# Minibinder mutants against sporulation protein SsgA

The target was sporulation protein SsgA from Pseudonocardiaceae.

Target sequence: MHAEMVEEHQFVSLGGYEIPVFSRWSYTTADPYAVTLSFRADRGQWVEWCFARDLLVAGLNGPSGHGDVRIRPSVSDDPDQLLMELESPDGYAVVEFGREAAARFVASTHALVPLGEESALVDVDGFIAEITKV

Starting binder: PLRFKRLSAEEFERLARRFLREGLGFRGSELEERLLDIFLEYRRRRDAEAYAEFLRRFREAFARFFPSSARFADRAFDEFERLVLVD

Predicted structure:
């Protein structure tokens, strides 16, 4: 079936950079449990991170994540800033981003696919049949 | 030979639920609960090689049905397998 998508853009503070970095946040009904965050970190080069939408939703209201992507409140005095830690074999990055901008993105994803309704877009019975085949 | 790690039923359930919720992002969905029941059912069969085959099928199917999510899940799959099985 046809996939639908929402995007949001915001400038974020990325560790090691003097000025804000352009970021793209995207969500598609083709995989309704995940969101993608992309940075233009070098000249024309995009770095992508994919993680659970639930992790971002939870991160808006408190610390979330225990793996490669973690969100927590900023240590700054600004309650509208959040930190996202990104960890991989290739390195470690910290992104400071706006809570309101992330909330708008989450709201747009929920307008497209409400929280808890993701499974309606997935052939759940087909998936389960595949994993329980002998 | 492949065998199960020595885990209580409660410890195994906790690890499986964390894997589904935190590792794969299924928190609070119908799919989380259905998958957990399946994970527990296969564990109760007490056949470590069959369980490893189940995890392999799960991982392959996961990549086909959730291609974006599969990009972040490899380490979660590897970690879960190491926590519940031992060679």
């Amino acid at each position: 079936m046809h996939a639908e998508m929402v995007e949001e853009h915001q400038f974020v503070s990325l560790g090691g950079y003097e000025i804000p970095v352009f970021s793209r946040w995207s969500y598609t009904t083709a995989d309704p449990y995940a969101v993608t965050l992309s940075f233009r970190a070098d000249r024309g080069q995009w770095v992508e991170w994919c993680f659970a939408r639930d992790l971002l939703v939870a991160g808006l209201n408190g610390p979330s994540g225990h793996g490669d992507v973690r969100i927590r409140p900023s240590v700054s005095d600004d309650p509208d800033q959040l930190l996202m830690e990104l960890e991989s074999p290739d390195g470690y990055a910290v992104v400071e981003f706006g809570r309101e901008a992330a909330a708008r993105f989450v709201a747009s994803t929920h307008a497209l696919v409400p929280l808890g309704e993701e499974s309606a877009l997935v052939d759940v019975d087909g998936f389960i049949a595949e994993i329980t085949k002998v | 030979p492949l065998r199960f790690k020595r885990l209580s039923a409660e410890e195994f359930e906790r690890l499986a639920r964390r894997f589904l919720r935190e590792g794969l992002g299924f928190r609070g969905s119908e799919l989380e609960e259905r998958l957990l029941d399946i994970f527990l059912e296969y564990r109760r069969r007490r056949d470590a090689e069959a369980y490893a085959e189940f995890l392999r099928r799960f991982r392959e199917a996961f990549a086909r049905f959730f291609p974006s999510s599969a990009r972040f899940a490899d380490r979660a799959f590897d970690e879960f397998e190491r926590l519940v099985l031992v060679d």

All structures and binding changes were computed, not measured, with outcomes reflecting how a structure prediction model scored each variant's interface.

## Mutant 1

The binder received p.Leu31Phe, p.Phe65Tyr, p.Phe66Leu and p.Ser68Arg. On the target, Leu31 had touched Val124; Phe65, the helix around Phe127; Phe66, Tyr33, Val122 and Phe127; and Ser68, Asp31. Predicted binding was stronger, and this became the working design.

Phe31 added target Ser119 and Phe127, Tyr65 hydrogen-bonded to the Gly126 and Phe127 backbone, Leu66 lay against Asp31 and Tyr33, and Arg68 gained a hydrogen bond to Thr36. Extra aromatic packing and polar bonding may both have helped, but no mutation could be credited alone.

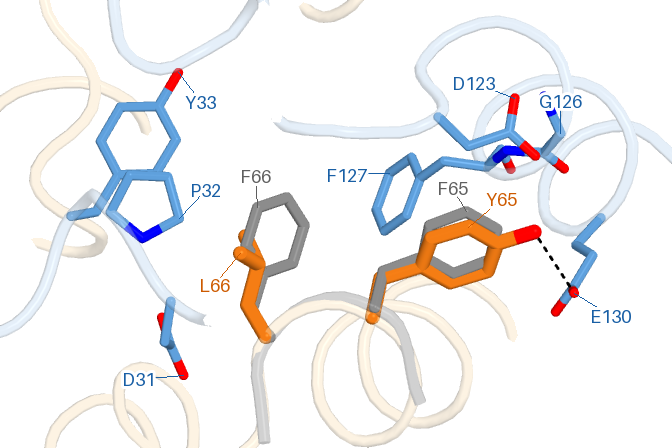
Binder p.Phe65Tyr and p.Phe66Leu near target Asp31, Tyr33, Gly126 and Phe127, with old side chains gray, new ones orange and target residues blue. These views use one predicted model apiece and draw its polar contacts as dashes; the text counts only contacts that most of the models share.

## Mutant 2

This mutant combined p.Tyr42His, p.Leu66Ile, p.Arg71Val and p.Phe72Tyr. Tyr42 had grazed target Ile131 and Thr132, Leu66 had contacted Asp31 and Tyr33, Arg71 had formed a salt bridge with Glu48, and Phe72 had covered Ala34 and Cys50 through Ala52. The calculation strongly disfavored it.

Tyr72 kept the same partners and Ile66 traded target Asp31 for Val122, while His42 and Val71 made no lasting contact. The lost salt bridge was one plausible cost.

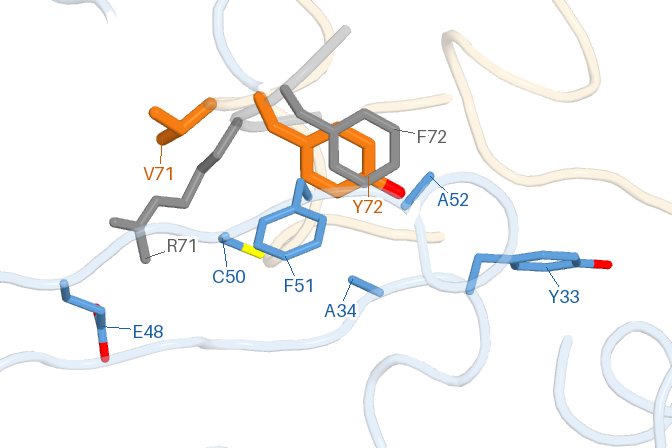
Binder p.Phe72Tyr and p.Arg71Val beside target Ala34, Glu48, Cys50 and Phe51.

## Mutant 3

Next came p.Leu66Arg and p.Arg71Leu, replacing the loop leucine against target Asp31 and Tyr33 and the arginine paired with Glu48. Predicted affinity decreased sharply.

Arg66 formed a salt bridge with target Asp31, but Leu71 kept only its Cys50 contact, and binder Phe62 lost target Phe127. The new ion pair apparently could not offset the lost pair and packing.

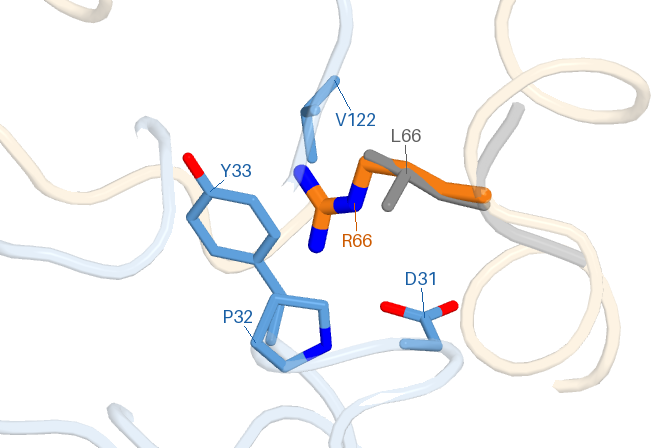
Binder p.Leu66Arg near target Asp31, Pro32, Tyr33 and Val122.

## Mutant 4

The mutations were p.Phe26Leu, at a loop residue resting on target Tyr33, and p.Glu53Ala, at a helix 3 residue without steady target contact. The pair was superior by the score, and both entered the working design.

Leu26 still met target Tyr33, and Ala53 stayed off the interface, so the contacts did not explain the gain. Alanine may have supported the helix or eased repulsion from the acidic target.

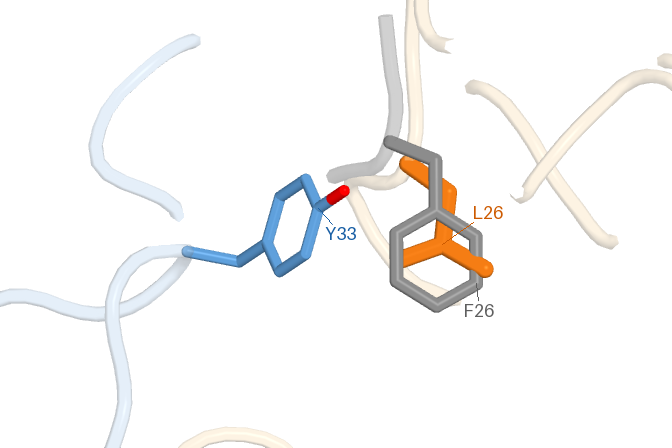
Binder p.Phe26Leu next to target Tyr33.

## Mutant 5

In helix 2, p.Arg34Phe replaced a residue that lay along target Val124 and Ile128 and paired with Asp125. It was predicted to destabilize the complex greatly.

Phe34 retained only target Ile128, and binder Tyr65 lost hydrogen bonds to Phe127 and Glu130. Beyond removing a charge pair, the rigid ring may have fitted poorly against the target helix.

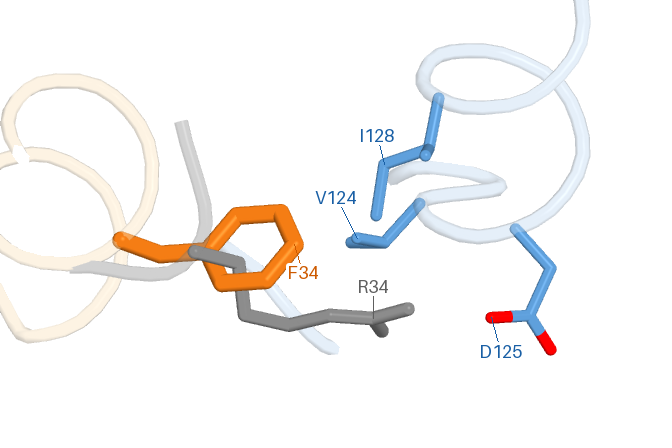
Binder p.Arg34Phe facing target Val124, Asp125 and Ile128.

## Mutant 6

Binder Pro67, which only brushed target Asp31, was changed by p.Pro67Ile. Predicted binding was essentially unchanged, and proline was kept.

The binder shifted, with Ile67 settling against target Tyr33, Ala34 and Ala52 while binder Arg34 lost Asp125 and Ile128. Hydrophobic packing gained on one side seemed to be paid for on the other.

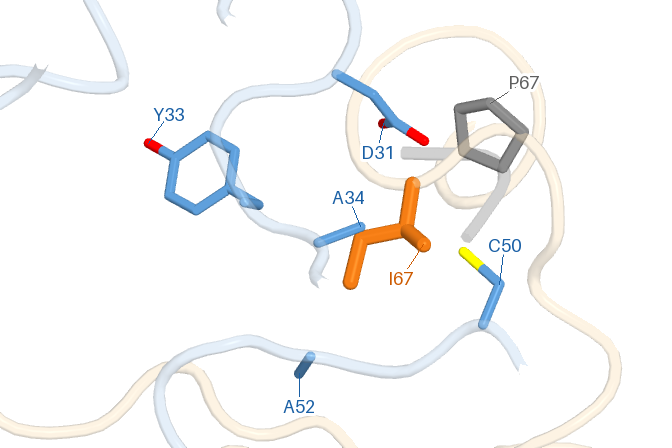
Binder p.Pro67Ile near target Tyr33, Ala34 and Ala52, with the old binder laid onto the new pose.

## Mutant 7

Here p.Arg34Ala removed the partner of target Asp125, and p.Phe58Ile replaced a ring packed against Phe127 and Ile131. The calculation was indifferent, and neither was adopted.

Ala34 scarcely reached target Ile128, while Ile58 preserved both hydrophobic contacts. Unless Ile58 compensated, the salt bridge was dispensable, which pointed to the ring's bulk as the problem in mutant 5.

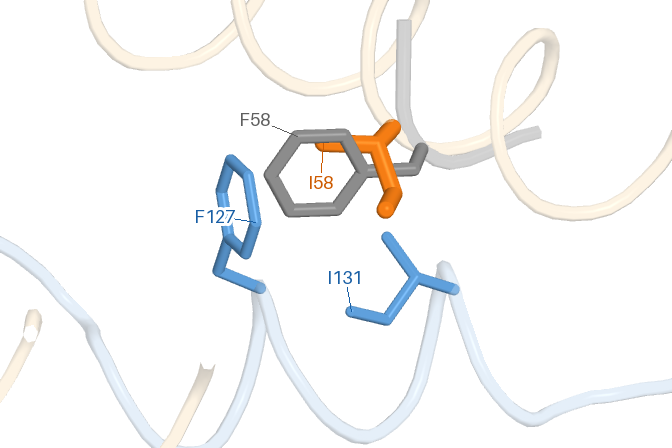
Binder p.Phe58Ile against target Phe127 and Ile131.

## Mutant 8

This mutant paired p.Gly25Tyr, at a loop residue barely reaching target Tyr33 and Ala52, with p.Phe58Leu, opposite Phe127 and Ile131. Predicted affinity stayed level, and the working design stood.

Tyr25 picked up target Ala52 and Leu55, though some contacts along the target's terminal helix faded. Leu58 kept both partners, again suggesting that this position needed hydrophobicity more than aromaticity.

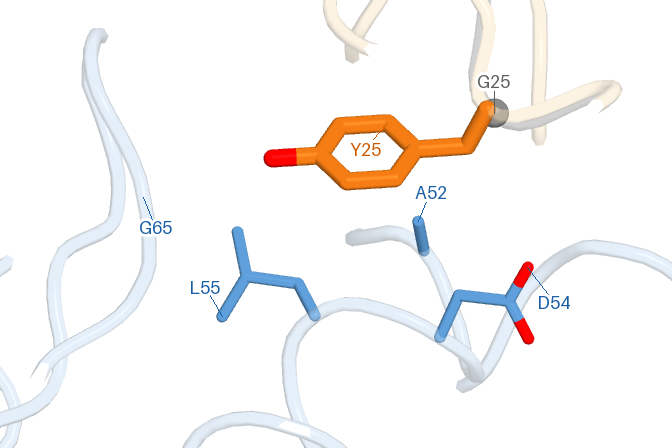
Binder p.Gly25Tyr near target Ala52, Asp54 and Leu55.

## Mutant 9

The binder received p.Ser29Phe and p.Arg71Phe. Ser29 had no persistent target contact, whereas Arg71 engaged both the backbone and carboxylate of target Glu48 and touched Cys50. The mutant was inferior by the score.

Phe29 found no partner, and Phe71 kept only target Cys50. The likelier cause was the loss at Glu48, since a phenyl ring supplies neither positive charge nor a hydrogen-bond donor.

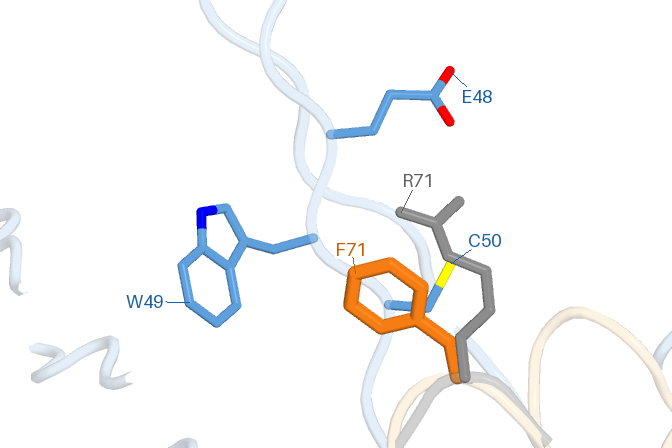
Binder p.Arg71Phe beside target Glu48, Trp49 and Cys50.

## Mutant 10

The single mutation p.Arg68His replaced a helix 4 residue that touched target Thr28, Asp31 and Cys50 and hydrogen-bonded to Thr36. The calculation favored it, and His68 joined the working design.

Histidine kept the backbone hydrogen bond to target Asp31 and the bond to Thr36, but gave up Thr28 and Cys50. A compact ring may have made the useful bonds without the cost of ordering a long, flexible side chain.

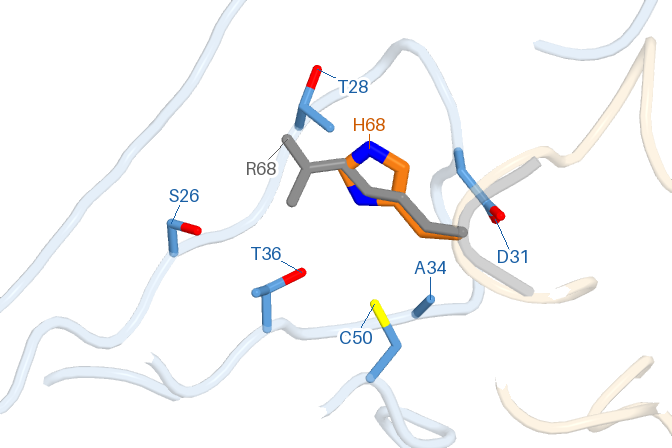
Binder p.Arg68His among target Thr28, Asp31, Thr36 and Cys50.

## Mutant 11

This mutant carried p.Leu35Ile, p.Pro67Lys, p.Arg71Asn and p.Arg75Lys. Leu35 had contacted target Phe127, Pro67 had skimmed Ala30 and Asp31, and the arginines had paired with Glu48 and Asp68, respectively. Predicted binding was much weaker.

Ile35 and Lys67 kept similar contacts, but Asn71 lost target Glu48. Lys75 paired with Glu87 instead of Asp68 and approached the positive target Arg70. Losing both original salt bridges of helix 4 probably contributed.

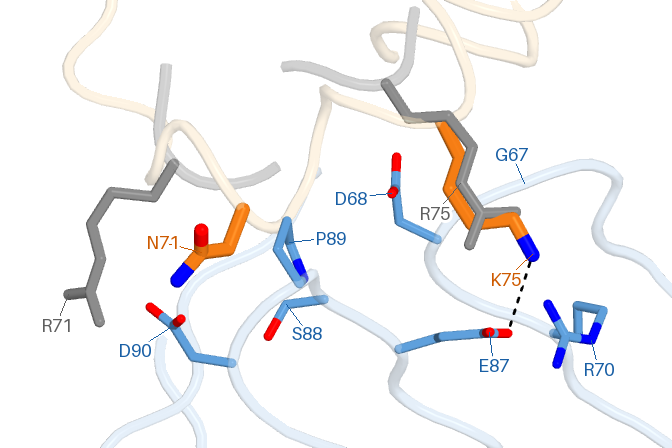
Binder p.Arg75Lys and p.Arg71Asn near target Asp68, Arg70 and Glu87.

## Mutant 12

The mutations were p.Phe31Leu, p.Leu66Asn, p.His68Pro and p.Arg71Glu. Phe31 had nestled among target Tyr33, Val122, Val124 and Phe127; Leu66 and His68 had flanked Asp31; and Arg71 had paired with Glu48. The calculation heavily disfavored the combination.

No reliable binding arrangement emerged. Proline lacks a backbone NH to donate to target Asp31, and Glu71 would face the like-charged Glu48, though the individual costs could not be separated.

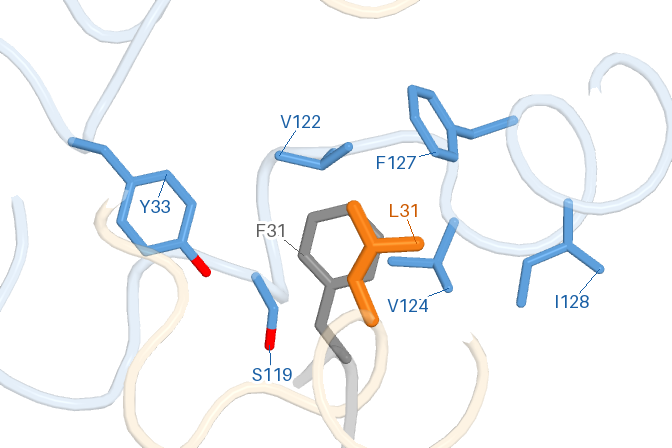
Binder p.Phe31Leu near target Tyr33, Val122, Val124 and Phe127, with the variant laid onto the earlier design's pose.

## Mutant 13

This set comprised p.Glu22Trp, p.Arg27Leu, p.Leu35Lys and p.Pro67Arg. Glu22 and Pro67 had made only glancing contacts, Arg27 had formed a salt bridge with target Asp54, and Leu35 had rested on Phe127. The mutant was far inferior by the score.

The model could not place it with confidence. Plausible causes included the missing partner for target Asp54 and a charged lysine in the hydrophobic cluster around Phe127.

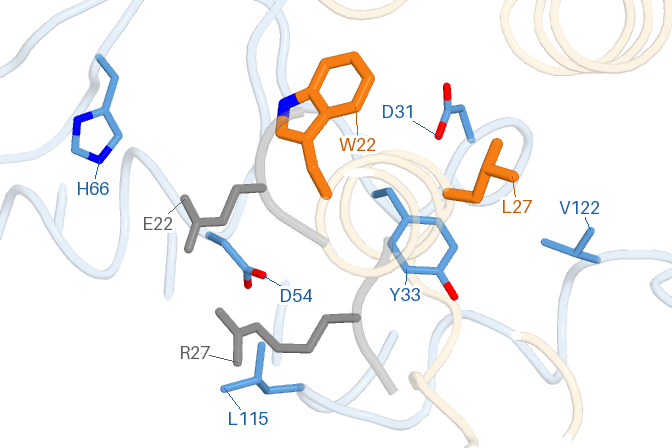
Binder p.Arg27Leu and p.Glu22Trp near target Asp54 and His66, with the variant laid onto the earlier design's pose.

## Mutant 14

The loop mutation p.Ser29Glu replaced a residue that just reached target Ser119. Predicted affinity held about steady, and serine was retained.

Glu29 made no consistent target contact. The position appeared exposed and tolerant, further implicating binder position 71 in mutant 9.

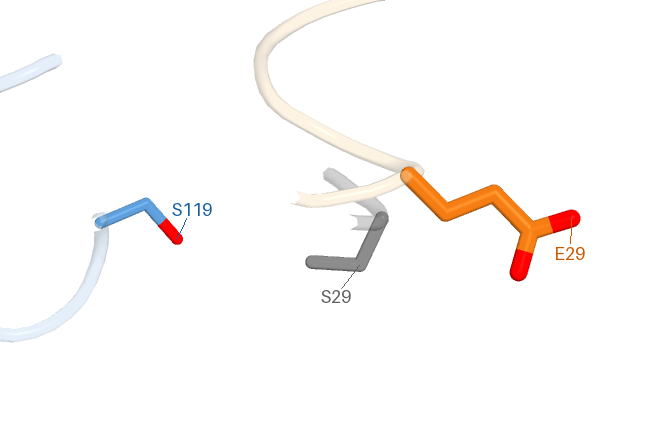
Binder p.Ser29Glu near target Ser119.

## Mutant 15

In helix 3, p.Ala61Gly and p.Phe62Lys changed neighbors that both packed against target Phe127, with Ala61 also touching Glu130. They were predicted to destabilize the complex substantially.

Both new residues barely met the target. Glycine can loosen a helix and lysine is a poor partner for a buried hydrophobic surface, so either could have opened the packing around target Phe127.

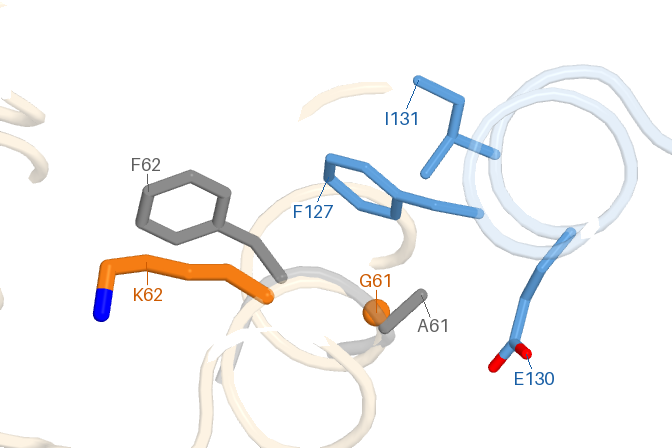
Binder p.Ala61Gly and p.Phe62Lys opposite target Phe127, Glu130 and Ile131.

## Mutant 16

The binder received p.His68Arg, p.Arg71Glu, p.Val86Glu and p.Asp87Arg. His68 had bonded to target Asp31 and Thr36, Arg71 had paired with Glu48, and the two tail residues had lacked steady contacts. Predicted affinity decreased steeply.

No dependable pose was found. Because Arg68 had been accommodated earlier and the tail lay off the interface, charge reversal opposite target Glu48 was the leading suspect.

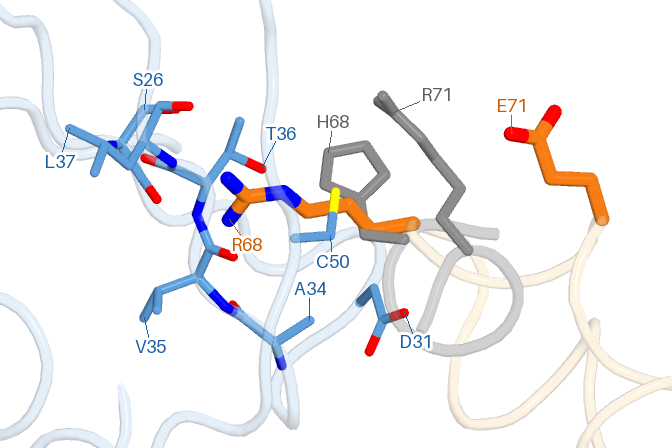
Binder p.His68Arg and p.Arg71Glu near target Asp31, Thr36 and Cys50, with the variant laid onto the earlier design's pose.

## Mutant 17

On its own, p.Arg75Met replaced the binder's salt-bridge partner for target Asp68. Predicted binding was weaker.

Met75 still touched target Asp68 but could not pair with its carboxylate. With other contacts unchanged, the lost charge pair was the likely reason.

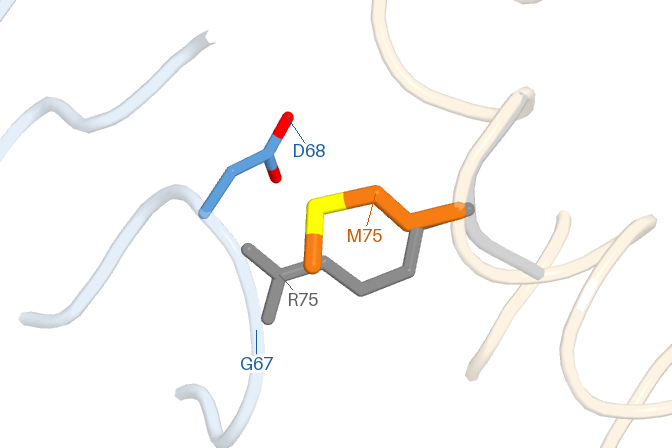
Binder p.Arg75Met beside target Gly67 and Asp68.

## Mutant 18

This mutant joined p.Leu26Met, against target Tyr33, with p.Phe54Glu, against Ile131. It was disfavored by the calculation.

Met26 preserved its contact, but Glu54 hardly touched target Ile131, and binder Arg57 lost its hydrogen bond to that residue's backbone. A carboxylate probably suited this hydrophobic spot poorly, despite new contacts from helix 2.

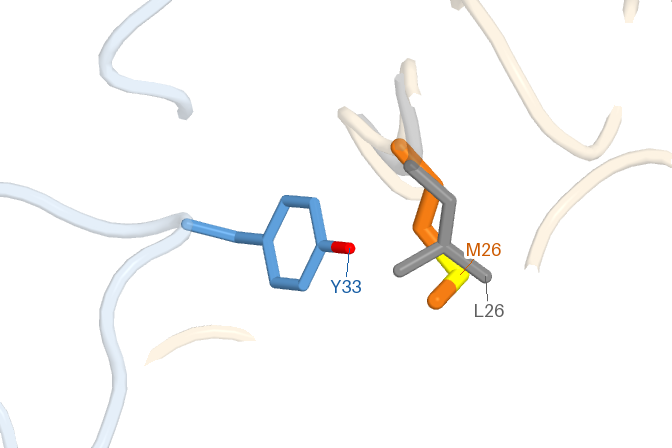
Binder p.Leu26Met next to target Tyr33.

## The final design

Mutant 10 was the best overall, with a confidently modelled interface and far stronger predicted binding than the start. It carried p.Phe26Leu, p.Leu31Phe, p.Glu53Ala, p.Phe65Tyr, p.Phe66Leu and p.Ser68His.

Final binder: PLRFKRLSAEEFERLARRFLREGLGLRGSEFEERLLDIFLEYRRRRDAEAYAAFLRRFREAFARYLPHSARFADRAFDEFERLVLVD

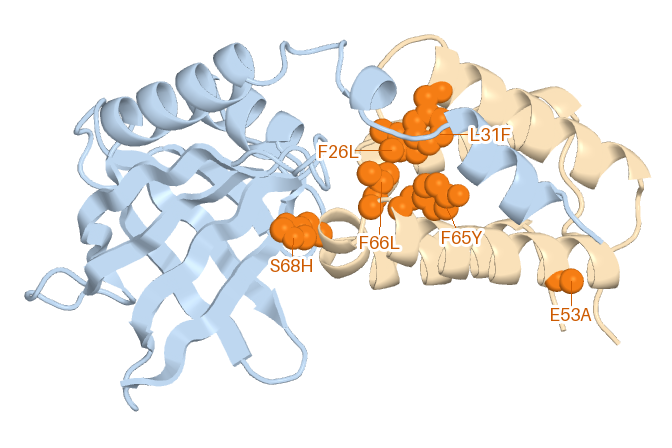
The whole final complex, with the target pale blue, the binder pale orange and side chains that differ from the start as orange spheres.

The predictions favored a hydrophobic face around target Val124, Phe127, Ile128 and Ile131, supplied by binder Phe31, Leu35, Ile38, Phe54, Phe58, Ala61 and Phe62, with Tyr65 adding hydrogen bonds to the target backbone. Position 58 also accepted leucine or isoleucine. Binder Leu26 and Leu66 covered target Tyr33, and Phe72 covered the strand at Cys50.

Polar contacts bordered this packing. At binder position 68, histidine was preferred to arginine for engaging target Asp31 and Thr36. Binder Arg27, Arg71 and Arg75 met target Asp54, Glu48 and Asp68. Only Arg75 was tested alone, but every mutant lacking Arg71 was disfavored.

The predictions argued against removing those arginines, placing an acid opposite target Glu48, putting phenylalanine at binder position 34, or introducing charge or glycine into the hydrophobic face. Additional contacts alone did not ensure stronger predicted binding.